Scientist: Our target is a DUF4431 domain-containing protein from a Deltaproteobacteria bacterium.
Target sequence: MKTLLALLALLTILPSAGHGQQQGWFHYDPSVSRIQGNLIQVTKYGKPTYGSEPETDEKVEVPILVLPTPIRVRTNPERRDALEPMTNVSFVQLIFPDDPAGNLKKYLDQTIVVSGTLALGRRGGHFTDVVMTVKVVNPTGKPL
Starting nanobody, with residues numbered straight along the chain: EVQLVESGGGLVQAGGSLRLSCVASGINLKDHQDAWYRQPPGNERDWVATIMSRYATYADSVKGRFTVSRDNAKNTLYLQMNSLEPEDTATYYCWDGYRRIWGQGTLVTVSS
Everything said here about binding rests on computed structure predictions, not on measurements.

Scientist: The first step puts tyrosine in place of Met52 and alanine in place of Tyr55, both in the second CDR loop. Is this binder improved?

Colleague: It appears not; predicted binding is about the same, so the start remains the best design so far. Met52 packs against the target's Ile64, Phe91 and Thr128. Tyr52 keeps those and adds a hydrogen bond to the target's Lys44. Ala55, however, loses Tyr55's packing on the target's Ile40. Perhaps the gain and the loss offset each other.

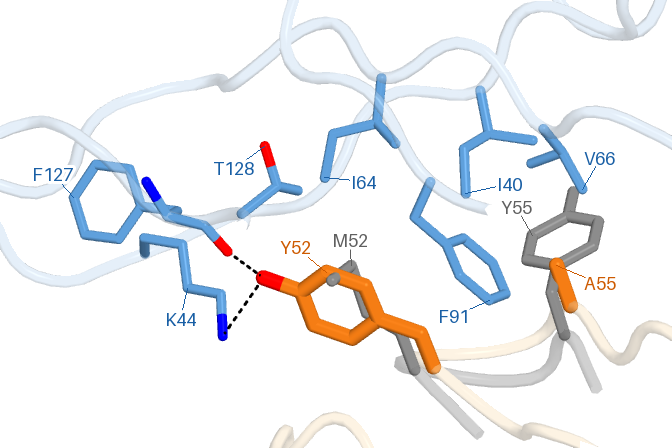
Tyrosine in place of Met52 and alanine in place of Tyr55, old side chains gray and new ones orange, near the target's Ile40, Lys44 and Phe91 in blue. In every panel, a dashed line is a polar contact in that particular model; the text goes by what most predictions agree on, which may be fewer bonds.

Scientist: Next, asparagine in place of Asp31, in the first CDR loop, and aspartate in place of Met52. If we introduced both, should we expect the binder to improve?

Colleague: Yes, improvement is predicted, and this becomes the best design so far. Asp31 packs on the target's Lys44 and bonds to it through its own backbone. Asn31 also packs on the target's Tyr45 and Phe127, and its side chain hydrogen-bonds to the backbone of Tyr45 and Tyr50. Asp52 gives up Met52's contact with Ile64 but forms a salt bridge with Lys44. Opposite charges plausibly help there, though the two changes aren't separated.

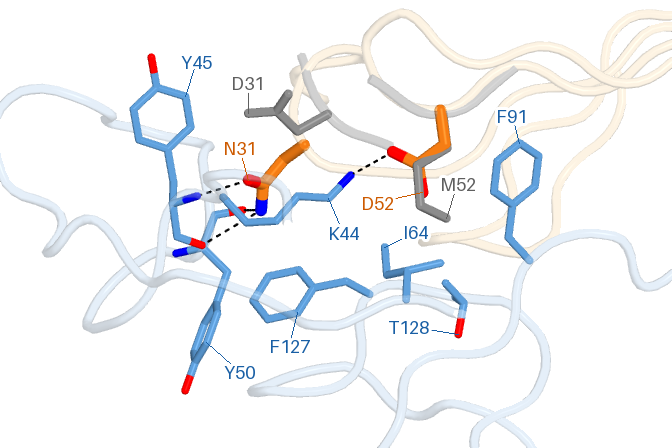
Asparagine in place of Asp31 and aspartate in place of Met52, near the target's Lys44, Tyr45 and Phe91.

Scientist: From that design, take aspartate in place of Asn28, asparagine in place of His32, tyrosine in place of Ile51 and leucine in place of Arg100. Is this variant a weaker or stronger partner for the target?

Colleague: Much weaker, by prediction, and the model no longer settles on a binding position. Before the change, Asn28 bonds to the backbone of the target's Gly51, His32 packs on its Phe127, and Arg100, in the third CDR loop, forms a salt bridge with its Glu84. Ile51 makes only slight contact. Uncharged leucine can't replace that salt bridge, which may contribute, but any of the four could be responsible.

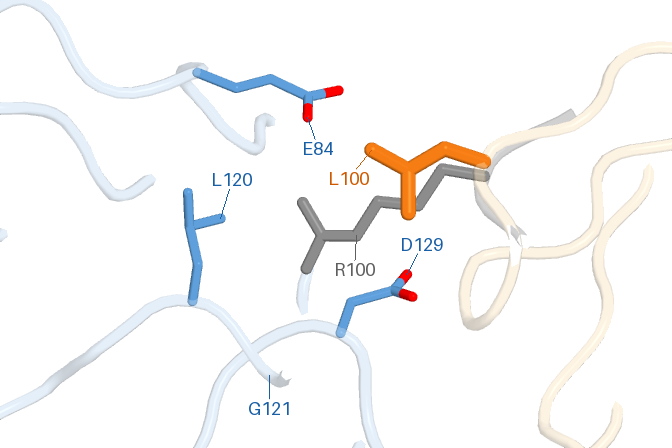
Leucine in place of Arg100, near the target's Glu84 and Asp129.

Scientist: Still on the best design so far, the next step is aspartate in place of Asn31 and glutamate in place of Asp52. Does this make the association less stable?

Colleague: Yes, it is predicted to become less stable. Glu52 keeps the salt bridge with the target's Lys44 and adds packing on Ile64. Asp31 keeps only a backbone hydrogen bond to Lys44, losing the side-chain bonds to the backbone of Tyr45 and Tyr50. That loss may outweigh what Glu52 offers, though the changes came as a pair.

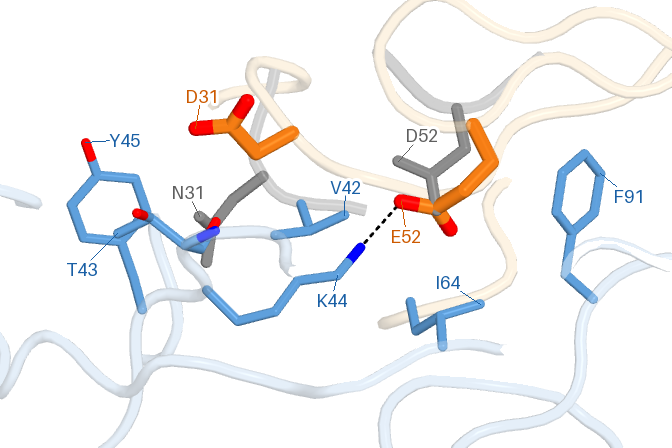
Aspartate in place of Asn31 and glutamate in place of Asp52, near the target's Lys44, Tyr45 and Ile64.

Scientist: Now leucine in place of Asp52 and valine in place of Thr57, also in the second loop. Is this an improvement over the best design so far?

Colleague: Yes, a predicted improvement, and both changes carry forward. Leu52 trades the salt bridge with the target's Lys44 for packing on Ile64 and Phe91. Val57 loses Thr57's hydrogen bond to the target's Ser90 but still packs on Ser90 and Phe91. A nonpolar side chain probably suits the greasy surface facing position 52.

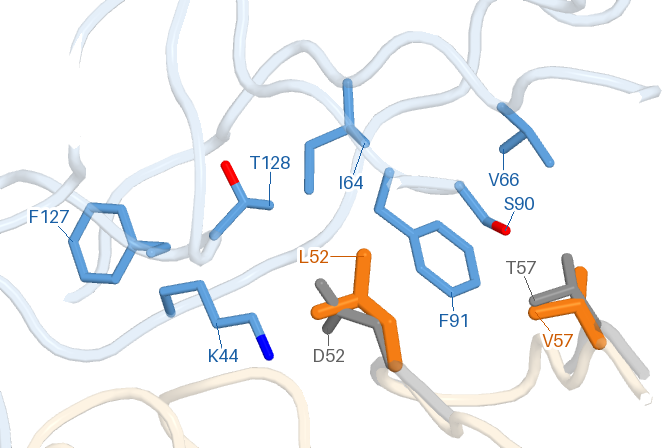
Leucine in place of Asp52 and valine in place of Thr57, near the target's Ile64, Ser90 and Phe91.

Scientist: The next step has four changes: glutamate in place of Gln33, serine in place of Val57, histidine in place of Gly97 and aspartate in place of Tyr98. Is the variant better, worse or the same?

Colleague: Better, by prediction, and it becomes the best design so far. The binder shifts on the target. Glu33 now packs on Phe91, having left Asp129 and Thr128. Ser57 hydrogen-bonds to Ser90. In the third loop, where Gly97 and Tyr98 touch little, His97 packs on Thr128 and bonds to Asp129, while Asp98 forms a salt bridge with Lys44. These new polar contacts may explain the gain, but no single change can be credited.

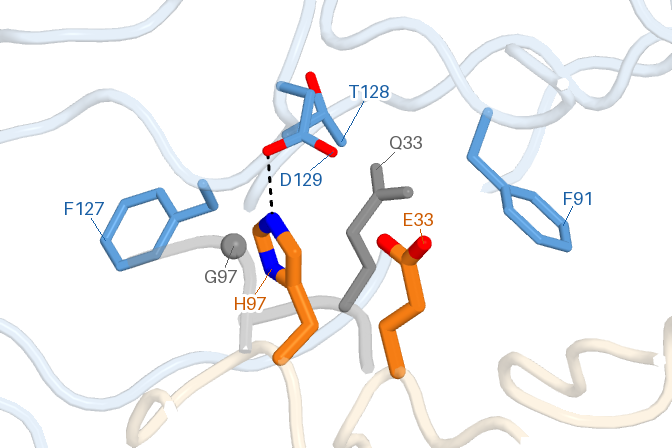
Glutamate in place of Gln33 and histidine in place of Gly97, near the target's Phe91, Thr128 and Asp129.

Scientist: On that design, try lysine in place of Leu52 and lysine in place of Arg100. Is the binder improved?

Colleague: It appears not; predicted binding worsens greatly, with no reliable placement on the target. Leu52 packs on the target's Ile64 and Phe91, whereas Arg100 now makes only slight contact with Asp129. A charged lysine probably fits poorly against that nonpolar pair, with the target's Lys44 also nearby.

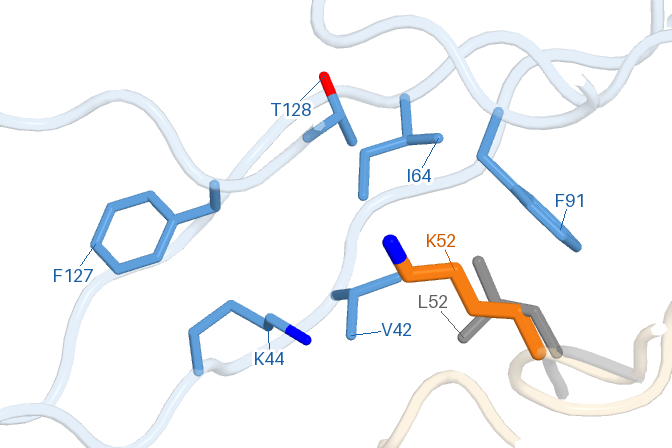
Lysine in place of Leu52, near the target's Lys44, Ile64 and Phe91.

Scientist: Then threonine in place of Ser53, lysine in place of Arg54, histidine in place of Tyr55 and leucine in place of Asp98. If we introduced these, should we expect improvement?

Colleague: No, expect a large decline. Arg54's salt bridge with the target's Asp109 disappears, and Lys54 finds no lasting contact. His55 loses Tyr55's hydrogen bond to Asn38, and Leu98 loses the salt bridge with Lys44. Thr53 gains packing on Val42. Losing two charge pairs is a likely cause, though the shares can't be divided.

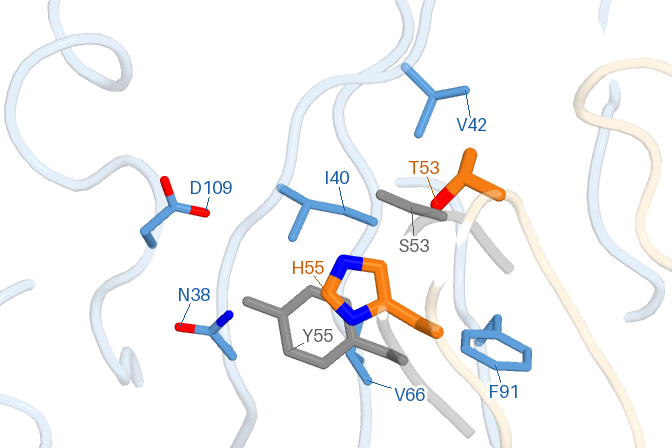
Histidine in place of Tyr55 and threonine in place of Ser53, near the target's Asn38, Ile40 and Val42.

Scientist: Next come isoleucine in place of Leu52, lysine in place of Arg54, leucine in place of Tyr55 and phenylalanine in place of His97. Is this a weaker or stronger partner?

Colleague: Far weaker, by prediction, again without a dependable pose. At stake are Leu52's packing, Arg54's salt bridge with the target's Asp109, Tyr55's bond to Asn38 and His97's bond to Asp129. Leucine and phenylalanine have no polar side-chain group to replace those last two bonds, which may matter.

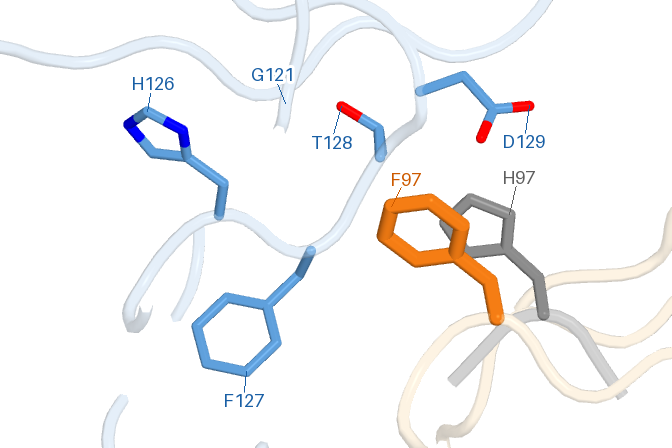
Phenylalanine in place of His97, near the target's Phe127, Thr128 and Asp129.

Scientist: A smaller set: lysine in place of Arg54 and alanine in place of Arg99, in the third loop. Does it make the association less stable?

Colleague: Yes, the prediction is less stable. Lys54 again loses the salt bridge with the target's Asp109. Ala99 packs on Tyr50 instead of Ser52, and nearby Gly26 and Ile27 gain backbone bonds to Ser52. Those gains apparently don't compensate, perhaps because the charge pair is gone.

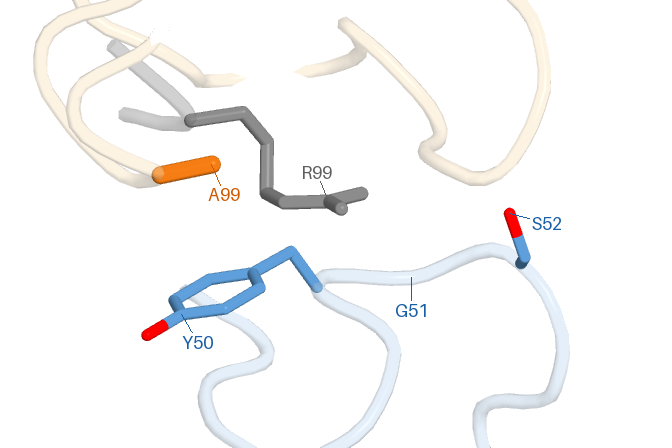
Alanine in place of Arg99, near the target's Tyr50, Gly51 and Ser52.

Scientist: Now asparagine in place of Leu52 and lysine in place of Arg99. Is that an improvement over the best design so far?

Colleague: No, it's a large step backward by prediction, and no trustworthy pose emerges. Leu52 packs on the target's Ile64 and Phe91, and Arg99 on Ser52. Small, polar asparagine is probably a poor match for the nonpolar pair.

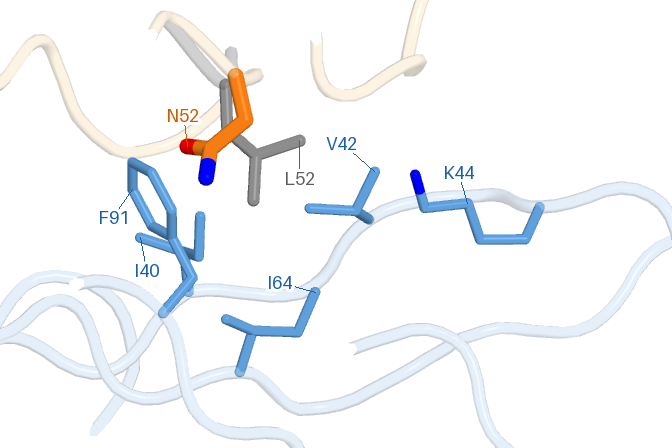
Asparagine in place of Leu52, near the target's Lys44, Ile64 and Phe91.

Scientist: Keep lysine in place of Arg99, but put glutamine in place of Leu52. Better, worse or the same?

Colleague: Worse than the best design so far, by prediction, though less severely than with asparagine. Gln52 bonds to the target's Lys44 and packs on Phe91 but loses Ile64. Lys99 bonds to the backbone of Thr49 and packs on Tyr50. With Lys99 common to both steps, the difference comes from position 52, where glutamine's longer side chain may help.

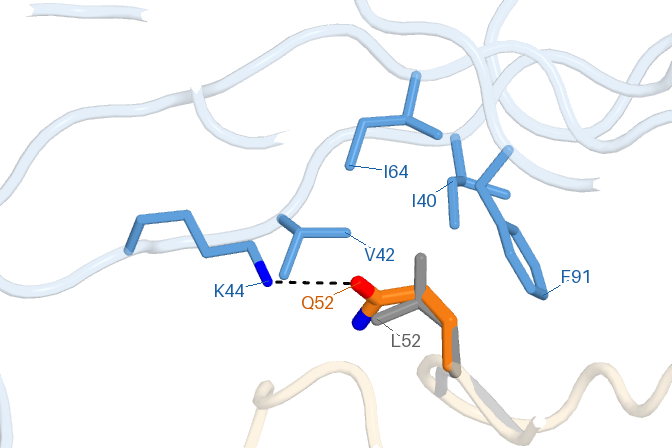
Glutamine in place of Leu52, near the target's Lys44, Ile64 and Phe91.

Scientist: Next, aspartate in place of Asn31, asparagine in place of Ser57, glutamate in place of Asp98 and methionine in place of Arg99. Is the binder improved?

Colleague: It appears not; predicted binding worsens greatly. Asp31 loses Asn31's side-chain bond to the backbone of the target's Thr43, and Met99 has no lasting contact. Yet Asn57 keeps the bond to Ser90 and gains others, and Glu98 keeps the salt bridge with Lys44. The contacts don't fully explain so large a drop.

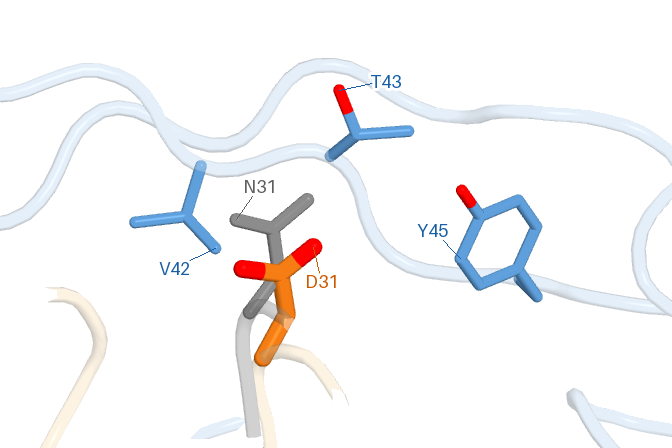
Aspartate in place of Asn31, near the target's Val42, Thr43 and Tyr45.

Scientist: And glycine in place of Thr50 with threonine in place of Leu52? Should we expect improvement?

Colleague: No, expect a large decline, with no settled pose. Thr50 and Leu52 both pack on the target's Phe91, and Leu52 also on Ile64. Both replacements are smaller, so lost packing is a plausible cause.

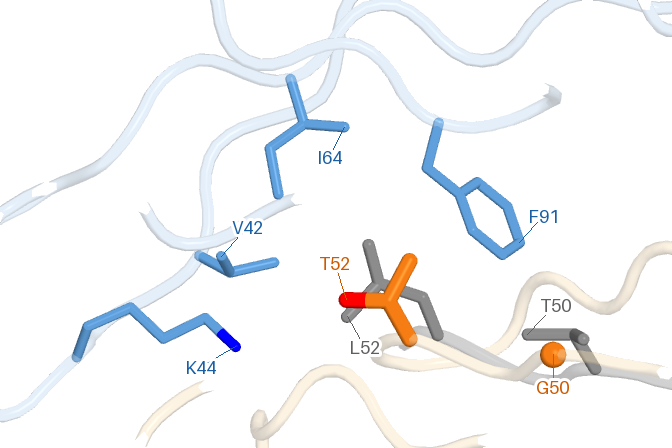
Threonine in place of Leu52 and glycine in place of Thr50, near the target's Ile64 and Phe91.

Scientist: Then glutamine in place of Glu33, lysine in place of Arg54, histidine in place of Tyr55 and alanine in place of Arg99. A weaker or stronger partner?

Colleague: Weaker, it is predicted. Gln33 makes only slight contacts, Lys54 misses the target's Asp109, and Ala99 holds nothing steadily. His55 still packs on Ile40 and Val66 but loses the bond to Asn38. Fewer polar contacts probably contribute, with no one change singled out.

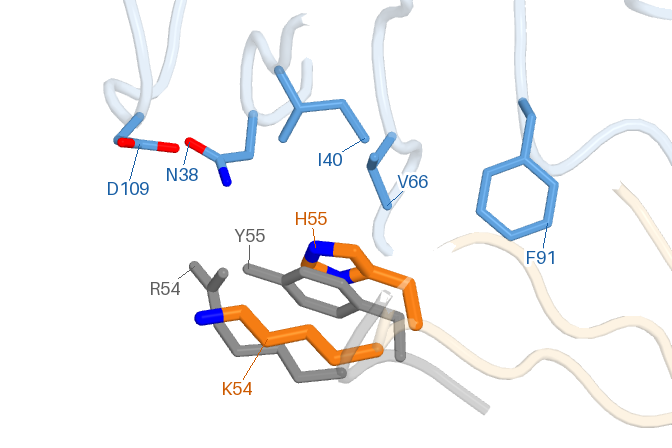
Histidine in place of Tyr55 and lysine in place of Arg54, near the target's Asn38, Ile40 and Asp109.

Scientist: Which design ends up best overall?

Colleague: The one with Glu33, Ser57, His97 and Asp98, which also carries Asn31 and Leu52. It is predicted to bind far better than the start.
Final sequence: EVQLVESGGGLVQAGGSLRLSCVASGINLKNHEDAWYRQPPGNERDWVATILSRYASYADSVKGRFTVSRDNAKNTLYLQMNSLEPEDTATYYCWDHDRRIWGQGTLVTVSS

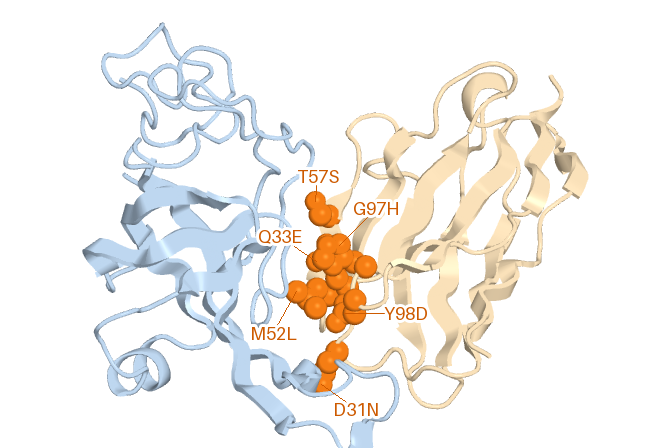
The whole final complex, target pale blue and binder pale orange, with side chains that differ from the start as orange spheres.

Scientist: So what does this target want from a binder?

Colleague: The predictions favor a nonpolar centre ringed by polar and charged contacts. At position 52, leucine against the target's Ile64 and Phe91 is favored; lysine, asparagine, glutamine, threonine and isoleucine all appear in losing sets. Thr50 supports the same patch, and Trp47, never changed, packs on Pro70 and Asn88.

Around it, keep Arg54 for Asp109: lysine loses that contact in every pose that can be read. Keep Asp98 for Lys44, Tyr55 for Asn38 and Ile40, Ser57 for Ser90, and His97 for Asp129. Asparagine looks better than aspartate at 31, and arginine is favored at 99. Glu33 belongs to the best design, but it sits near the acidic Asp129 in some losing poses, so its own value is unclear.

Avoid giving up charge pairs or putting short polar side chains at 52. Most changes were tested together, so these remain leanings, not proofs.